The target is a hydrolase from the Bacillaceae, possibly just one domain of it. The binding site is mostly helical, with an adjoining loop, and combines a hydrophobic patch with charged side chains. The binder is a nanobody.

Target sequence: MERYTYYVTMETGQIHREPFDEQVKYYEVLASEHEIHEIERLFEELHNTEYSPDAYTSPLNEKKTQEHRNKQQLILDKIFVSIYELGTEPTKEEIRTMNGLNQRV

Starting nanobody: QLQLVESGGGLVQPGGSLRLSCEASGFTVSDYKMYWYRQAPGKQRELVAFITRLDTTFYADSVKGRFTISRDNAKNTVYLQMNSLRPEDTAIYYCVTDEIRGETATDYWGKGTPVTVSS

Modelled complex:
Amino acid sequence: MERYTYYVTMETGQIHREPFDEQVKYYEVLASEHEIHEIERLFEELHNTEYSPDAYTSPLNEKKTQEHRNKQQLILDKIFVSIYELGTEPTKEEIRTMNGLNQRV
Amino acid sequence: QLQLVESGGGLVQPGGSLRLSCEASGFTVSDYKMYWYRQAPGKQRELVAFITRLDTTFYADSVKGRFTISRDNAKNTVYLQMNSLRPEDTAIYYCVTDEIRGETATDYWGKGTPVTVSS
Repeated sequence: MERYTYYVTMETGQIHREPFDEQVKYYEVLASEHEIHEIERLFEELHNTEYSPDAYTSPLNEKKTQEHRNKQQLILDKIFVSIYELGTEPTKEEIRTMNGLNQRV
Repeated sequence: QLQLVESGGGLVQPGGSLRLSCEASGFTVSDYKMYWYRQAPGKQRELVAFITRLDTTFYADSVKGRFTISRDNAKNTVYLQMNSLRPEDTAIYYCVTDEIRGETATDYWGKGTPVTVSS
């Protein structure tokens, strides 16, 4: 039930207890270990969708391609929603102003 | 067994209002993150709004100031109040939840409720 500050990096899906690379973008959250493990699972699921035989793209398979992108977007949405829920107020405000939940795939 | 049932969609003129409902069974809506998504024909699915387990809310820029997400725990229902509707809001609206504690990541989707905004 203890909560700690964590730093979430969207670019690599890494979560750290301390920011040690000032050139990396990260979101600051206050979370329990269990809540962090939930976010780690979402990153794992996202990475799994990036390697998929169904990601084959062709003009004749547009519906399957769109369904794949929809799945990736849903997982990204879940990650940002979790970061928003657990985020410090600066983190929450950054997410509010991004409108990026619908624009990132 | 988790279920989400949307209702309240229909045909409305521009500038009008609709209230969508998402009734949940098999879980308590206040224990889960709840989302409204929409999808118009030929377009990507769009996140419209969500409400967290802590009652914090978020709105897409396209609906901010016009739509309000809320929760009625007594009815185990999530609402989307849609005001000042525009033709661009025409879509099928879906209620979604994404987690049950202790399960693998499973998305639960309603069947959708269609909204048409037309003059």

Every structure and effect described here is a computational prediction, and none has been checked by experiment. Residues are numbered sequentially along each chain, not by an antibody scheme.

At the start, the nanobody's Tyr35, Leu47, Phe50 and Phe58 cover the target's Val81, Tyr84, Ile95 and Leu101, while framework residues Tyr37 and Trp109 rest on target Leu74. Binder Lys33 and Arg53 form salt bridges with target Glu85, and binder Asp107 pairs with target Lys78. Each variant is made from, and compared with, the best design so far, which I call the template.

What Arg53Leu does, basically, is reduce predicted binding. In the template, this CDR2 arginine holds target Glu85 through a salt bridge and a backbone hydrogen bond. Leucine offers a carboxylate no charge to pair with, which probably accounts for the loss. The variant has no reliable modelled pose, so we cannot say what the leucine touches.

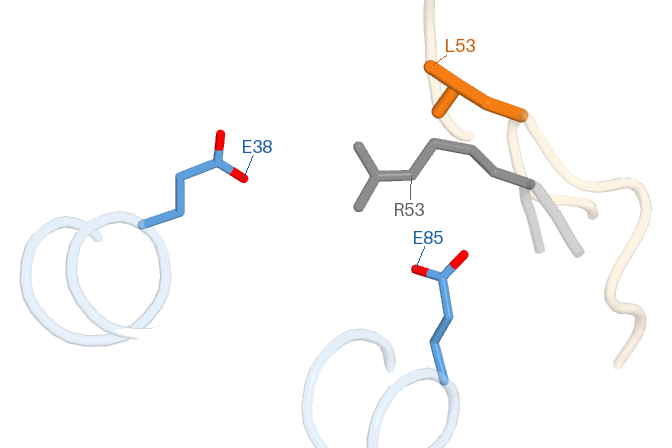
Arg53Leu beside target Glu38 and Glu85, with the old side chain in gray, the new one in orange and target residues in blue. Throughout, dashed lines are the polar contacts of just the one model drawn; the text counts only contacts that most of the models share.

The computed effect of Phe50Leu/Thr52Asp on binding is detrimental. Both positions are in CDR2, where Phe50 lies against target Val81, Tyr84 and Leu101, and Thr52 against Glu85. Leucine gives up the broad aromatic face, and aspartate would put a negative charge beside a glutamate. Either could be responsible, as the swaps come together and the new complex is too uncertain to read.

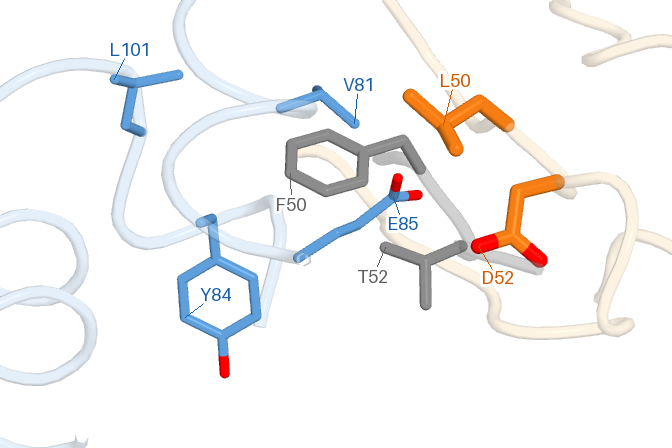
Phe50Leu/Thr52Asp with target Val81, Tyr84, Glu85 and Leu101.

Next is Asp107Trp, which diminishes predicted binding. This CDR3 aspartate makes a salt bridge with target Lys78, and a bulky, neutral indole cannot replace that pairing. No dependable docking emerges for the variant, so the lost charge is a likely cause, though the added size may also matter.

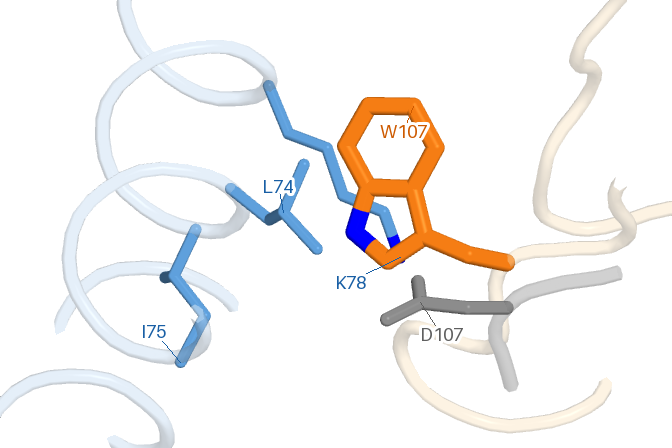
Asp107Trp near target Leu74, Ile75 and Lys78.

Lys33Gln is expected to weaken binding. From CDR1, Lys33 leans on target Val81, hydrogen-bonds to Ser82 and forms a salt bridge with Glu85. Glutamine could in principle keep a hydrogen bond, but it is uncharged. The variant's placement is unresolved, and my inference is that Glu85 misses its positive partner.

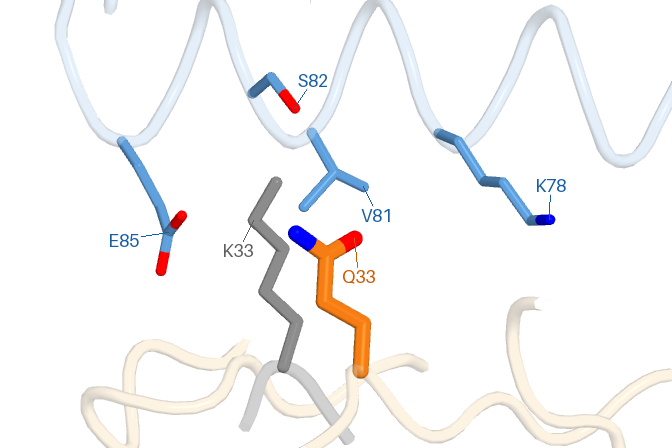
Lys33Gln with target Lys78, Val81, Ser82 and Glu85.

The effect of Thr56Leu/Phe58Glu on modelled binding is unfavorable. In CDR2, Thr56 only grazes target Tyr84, whereas Phe58 sits on Ile95 and Leu101. A carboxylate is a poor match for those aliphatic side chains, which makes Phe58Glu the natural suspect. Still, neither swap is tried alone, and there is no trustworthy pose to settle it.

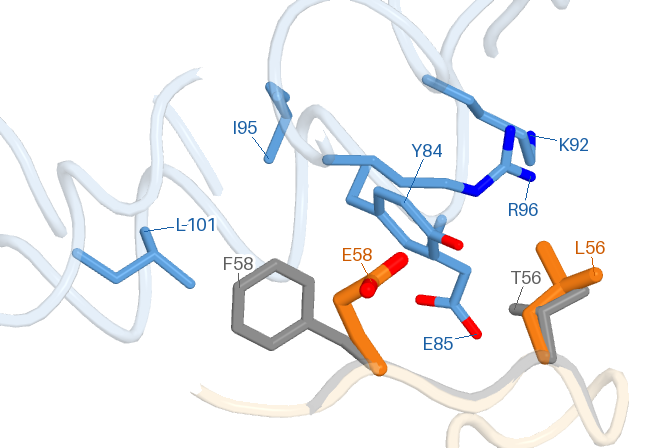
Thr56Leu/Phe58Glu laid onto the template's pose, near target Tyr84, Ile95 and Leu101.

Now take Phe50Trp: predicted binding is diminished by it. The swap keeps an aromatic ring where the binder meets target Val81, Tyr84 and Leu101, but enlarges it. The nanobody no longer finds a well-defined position, which suggests that shape matters here and that aromatic character alone is not enough.

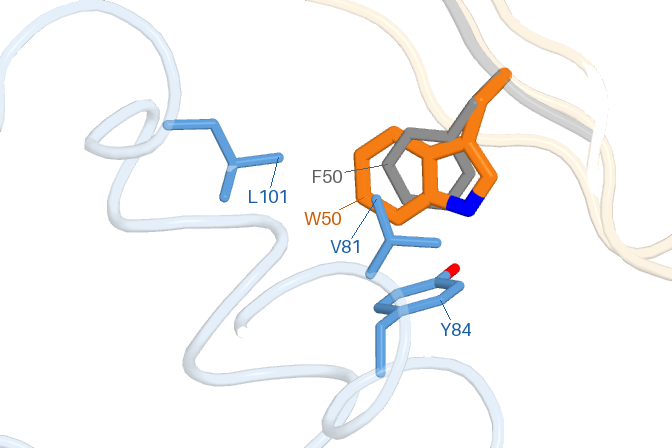
Phe50Trp laid onto the template's pose, among target Val81, Tyr84 and Leu101.

What Phe50Val does is lower predicted binding. Valine is still hydrophobic, but it is short and branched, and is unlikely to span target Val81, Tyr84 and Leu101 as the phenyl ring does. Lost packing is a reasonable reading in this template, although the variant's own contacts cannot be assigned.

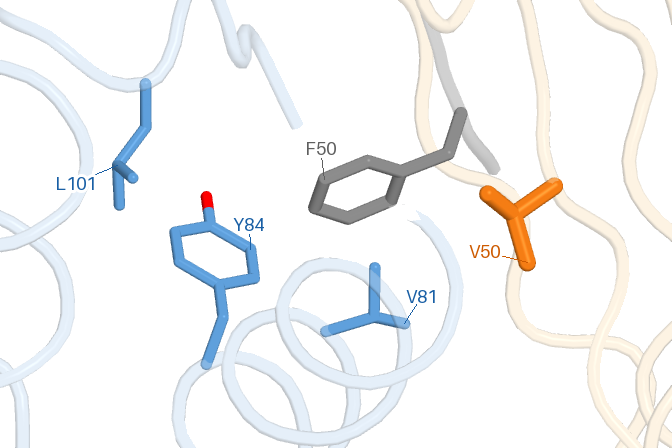
Phe50Val facing target Val81, Tyr84 and Leu101.

The computed effect of Asp98Ala on binding is detrimental. Asp98, in CDR3, rests against target Lys78 without forming a salt bridge. Cutting it back to a methyl group presumably costs both that contact and some general attraction to the lysine. The model cannot place this variant with any assurance.

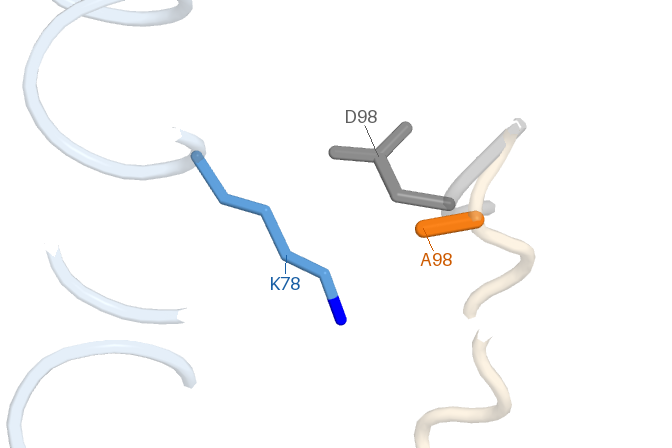
Asp98Ala laid onto the template's pose, beside target Lys78.

With Thr56Met/Glu103Asp, predicted binding is diminished. Both residues are peripheral: CDR2 Thr56 just brushes target Tyr84, and CDR3 Glu103 hardly reaches Arg41. One swap introduces a longer, nonpolar side chain and the other shortens an acid. Such marginal contacts do not explain the result, and the variant gives no clear pose. The starting design remains the template.

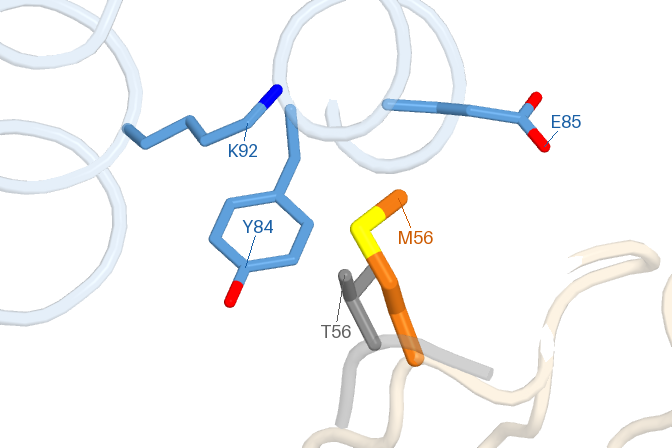
The Thr56Met swap near target Tyr84, Glu85 and Lys92.

What Phe50Val/Asp98Glu does, basically, is boost predicted binding. Where Asp98 merely touched target Lys78, Glu98 keeps that contact and forms salt bridges with both Lys78 and Arg41. The extra methylene seems to supply the necessary reach, though it also brings the carboxylate near the like charge of target Glu45. Val50 retains only Val81 from the phenylalanine's partners.

The rest of the interface adjusts. Binder Leu47 now meets target Asp77 and Thr52 hydrogen-bonds to Glu85, while Lys33 loses its hydrogen bond to Ser82, and Tyr35 and Tyr37 lose their packing against Val81 and Asp77, respectively. Since Phe50Val alone is unfavorable, the gain points to Asp98Glu, although we never see Glu98 with Phe50 retained. Both swaps go into the new template.

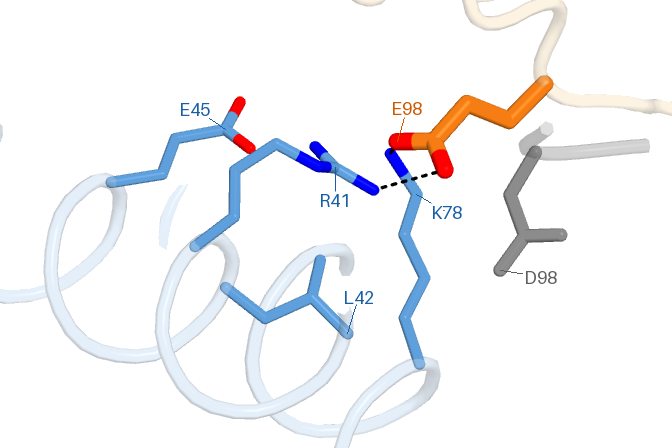
The Asp98Glu swap with target Arg41, Leu42, Glu45 and Lys78.

The effect of Glu98Ser on modelled binding is severely detrimental. Serine is short and neutral, so it cannot maintain the salt bridges to target Arg41 and Lys78, and the complex becomes ill-defined. Any relief from repulsion by target Glu45 appears to be worth much less than those charge pairs.

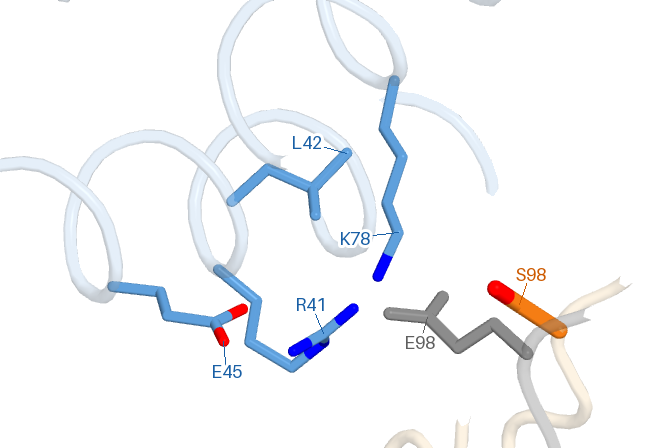
Glu98Ser among target Arg41, Leu42, Glu45 and Lys78.

Consider Val50Leu, which sharply diminishes predicted binding. Val50 makes a compact contact with target Val81, and one might expect a larger aliphatic group to recover some of the packing that phenylalanine had. Instead there is no convincing pose. Leucine's different branching may fit poorly, but the contacts do not explain so large a drop.

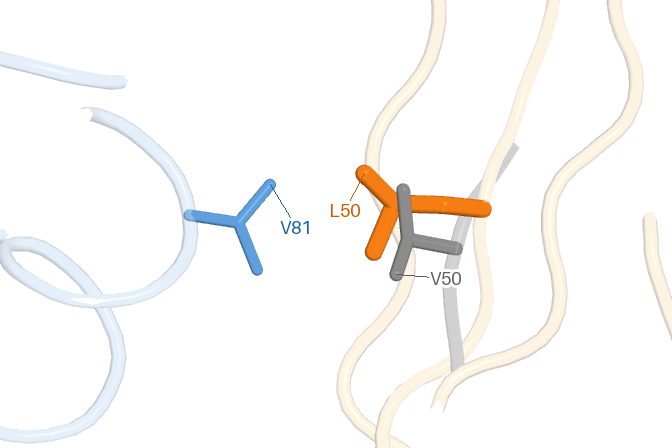
Val50Leu next to target Val81.

Leu54Gln is computed to strengthen binding. Leu54, in CDR2, scarcely contacts target Glu85, whereas glutamine settles against it. A polar amide is plausibly a better neighbor for a carboxylate, although no hydrogen bond between them appears. Nearby, binder Lys33 regains its hydrogen bond to Ser82 and lies along Glu85, and Tyr35 returns to Val81, while Thr52 gives up its hydrogen bond to Glu85. Gln54 is carried forward in the template.

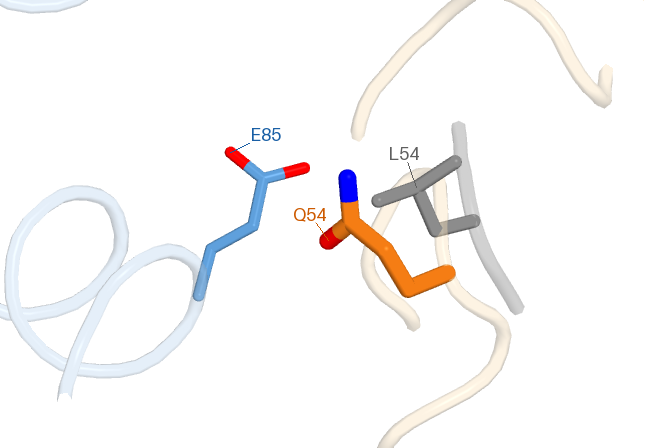
Leu54Gln beside target Glu85.

The predicted effect of Arg53Ile on binding is strongly unfavorable. The arginine's salt bridge and backbone hydrogen bond to target Glu85 disappear, and isoleucine makes no lasting contact in their place. The damage also spreads: binder Lys33 loses its packing against Glu85, Tyr35 leaves Val81, and Thr57 loses its backbone hydrogen bond to Tyr84. Together with Arg53Leu, this suggests that the arginine helps seat the surrounding loops in a way an aliphatic residue cannot.

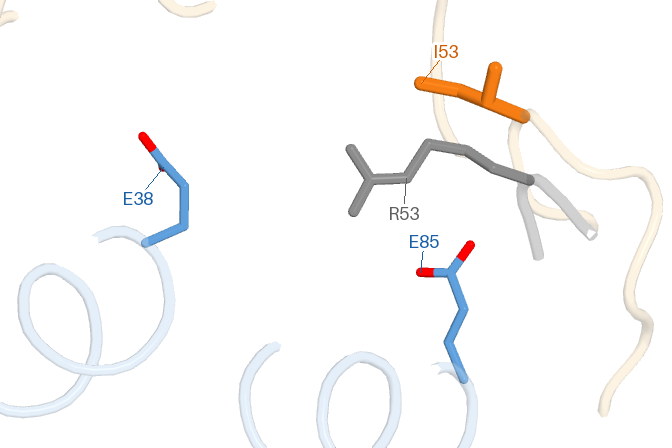
Arg53Ile with target Glu38 and Glu85.

Turning to Asp107Tyr, modelled binding is greatly diminished. Tyrosine can hydrogen-bond through its hydroxyl, but it lacks the charge that pairs Asp107 with target Lys78. As with tryptophan at this position, the binding geometry becomes uncertain, consistent with the salt bridge being important.

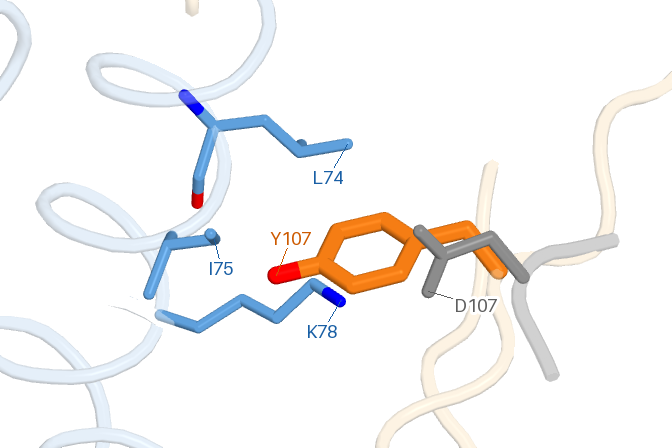
Asp107Tyr laid onto the template's pose, near target Leu74, Ile75 and Lys78.

What Phe58Trp does is improve predicted binding. In the current template, Phe58 touches target Tyr84, Ile95, Gly100 and Leu101, and of these tryptophan keeps Tyr84 and Leu101. The contacts alone therefore do not explain the gain. The broader indole may simply fit those hydrophobic side chains more snugly. Trp58 joins the template.

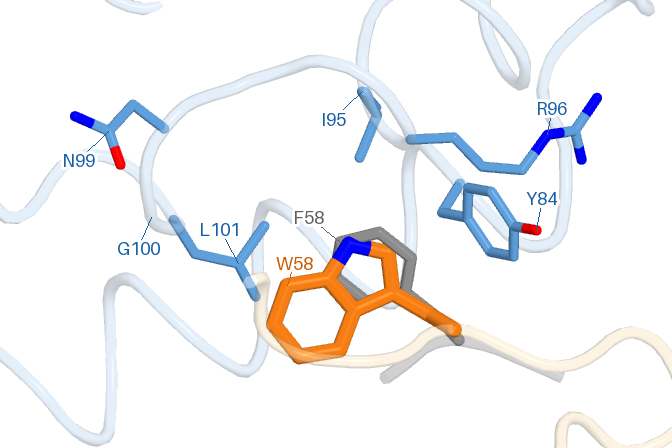
Phe58Trp among target Tyr84, Ile95, Gly100 and Leu101.

The effect of Asp107Ile on computed binding is highly detrimental. The salt bridge to target Lys78 is again impossible, and the nanobody has no settled orientation. Isoleucine is much smaller than tryptophan or tyrosine, so the missing negative charge is a better common explanation than aromatic bulk. The template keeps Asp107.

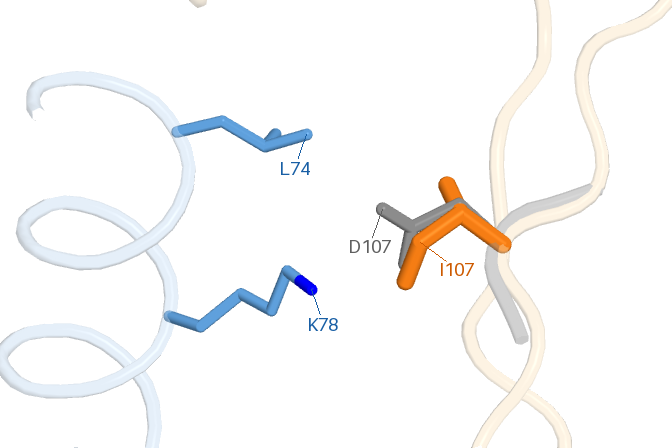
Asp107Ile laid onto the template's pose, beside target Leu74 and Lys78.

The best design overall is Phe50Val/Leu54Gln/Phe58Trp/Asp98Glu. It is predicted to bind far better than the starting nanobody, and its interface is modelled with confidence.

Its sequence is: QLQLVESGGGLVQPGGSLRLSCEASGFTVSDYKMYWYRQAPGKQRELVAVITRQDTTWYADSVKGRFTISRDNAKNTVYLQMNSLRPEDTAIYYCVTEEIRGETATDYWGKGTPVTVSS

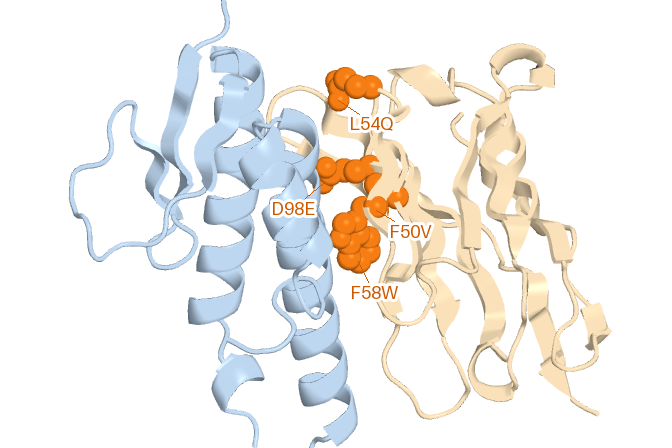
The whole final complex, with the target in pale blue, the binder in pale orange and the side chains that differ from the start as orange spheres.

What the predictions favor against this target is, above all, matched charges. Around target Glu85, they favor a positive and polar cluster of binder Lys33, Arg53 and Gln54, with Arg53 also reaching target Glu38 in the final model. Opposite target Lys78 and Arg41, they favor acids in CDR3: aspartate at 107 for the lysine, and a glutamate at 98 that is long enough to engage both.

On the hydrophobic patch, the models favor a large aromatic at binder position 58, with tryptophan ahead of phenylalanine, over target Tyr84 and Leu101. Position 50, facing target Val81, is less forgiving than its simple contact suggests. Valine serves alongside Glu98 and leucine does not, while with Asp98 phenylalanine beats both valine and tryptophan. Binder Tyr35 on Val81, and Tyr37 and Trp109 on Leu74, round out the packing, though no variant probes them.

The swaps to avoid, on these predictions, are those that remove the charge at binder positions 33, 53, 98 or 107. Acids at 52 and 58 also look unwise, with the caveat that each is seen only in combination with another swap.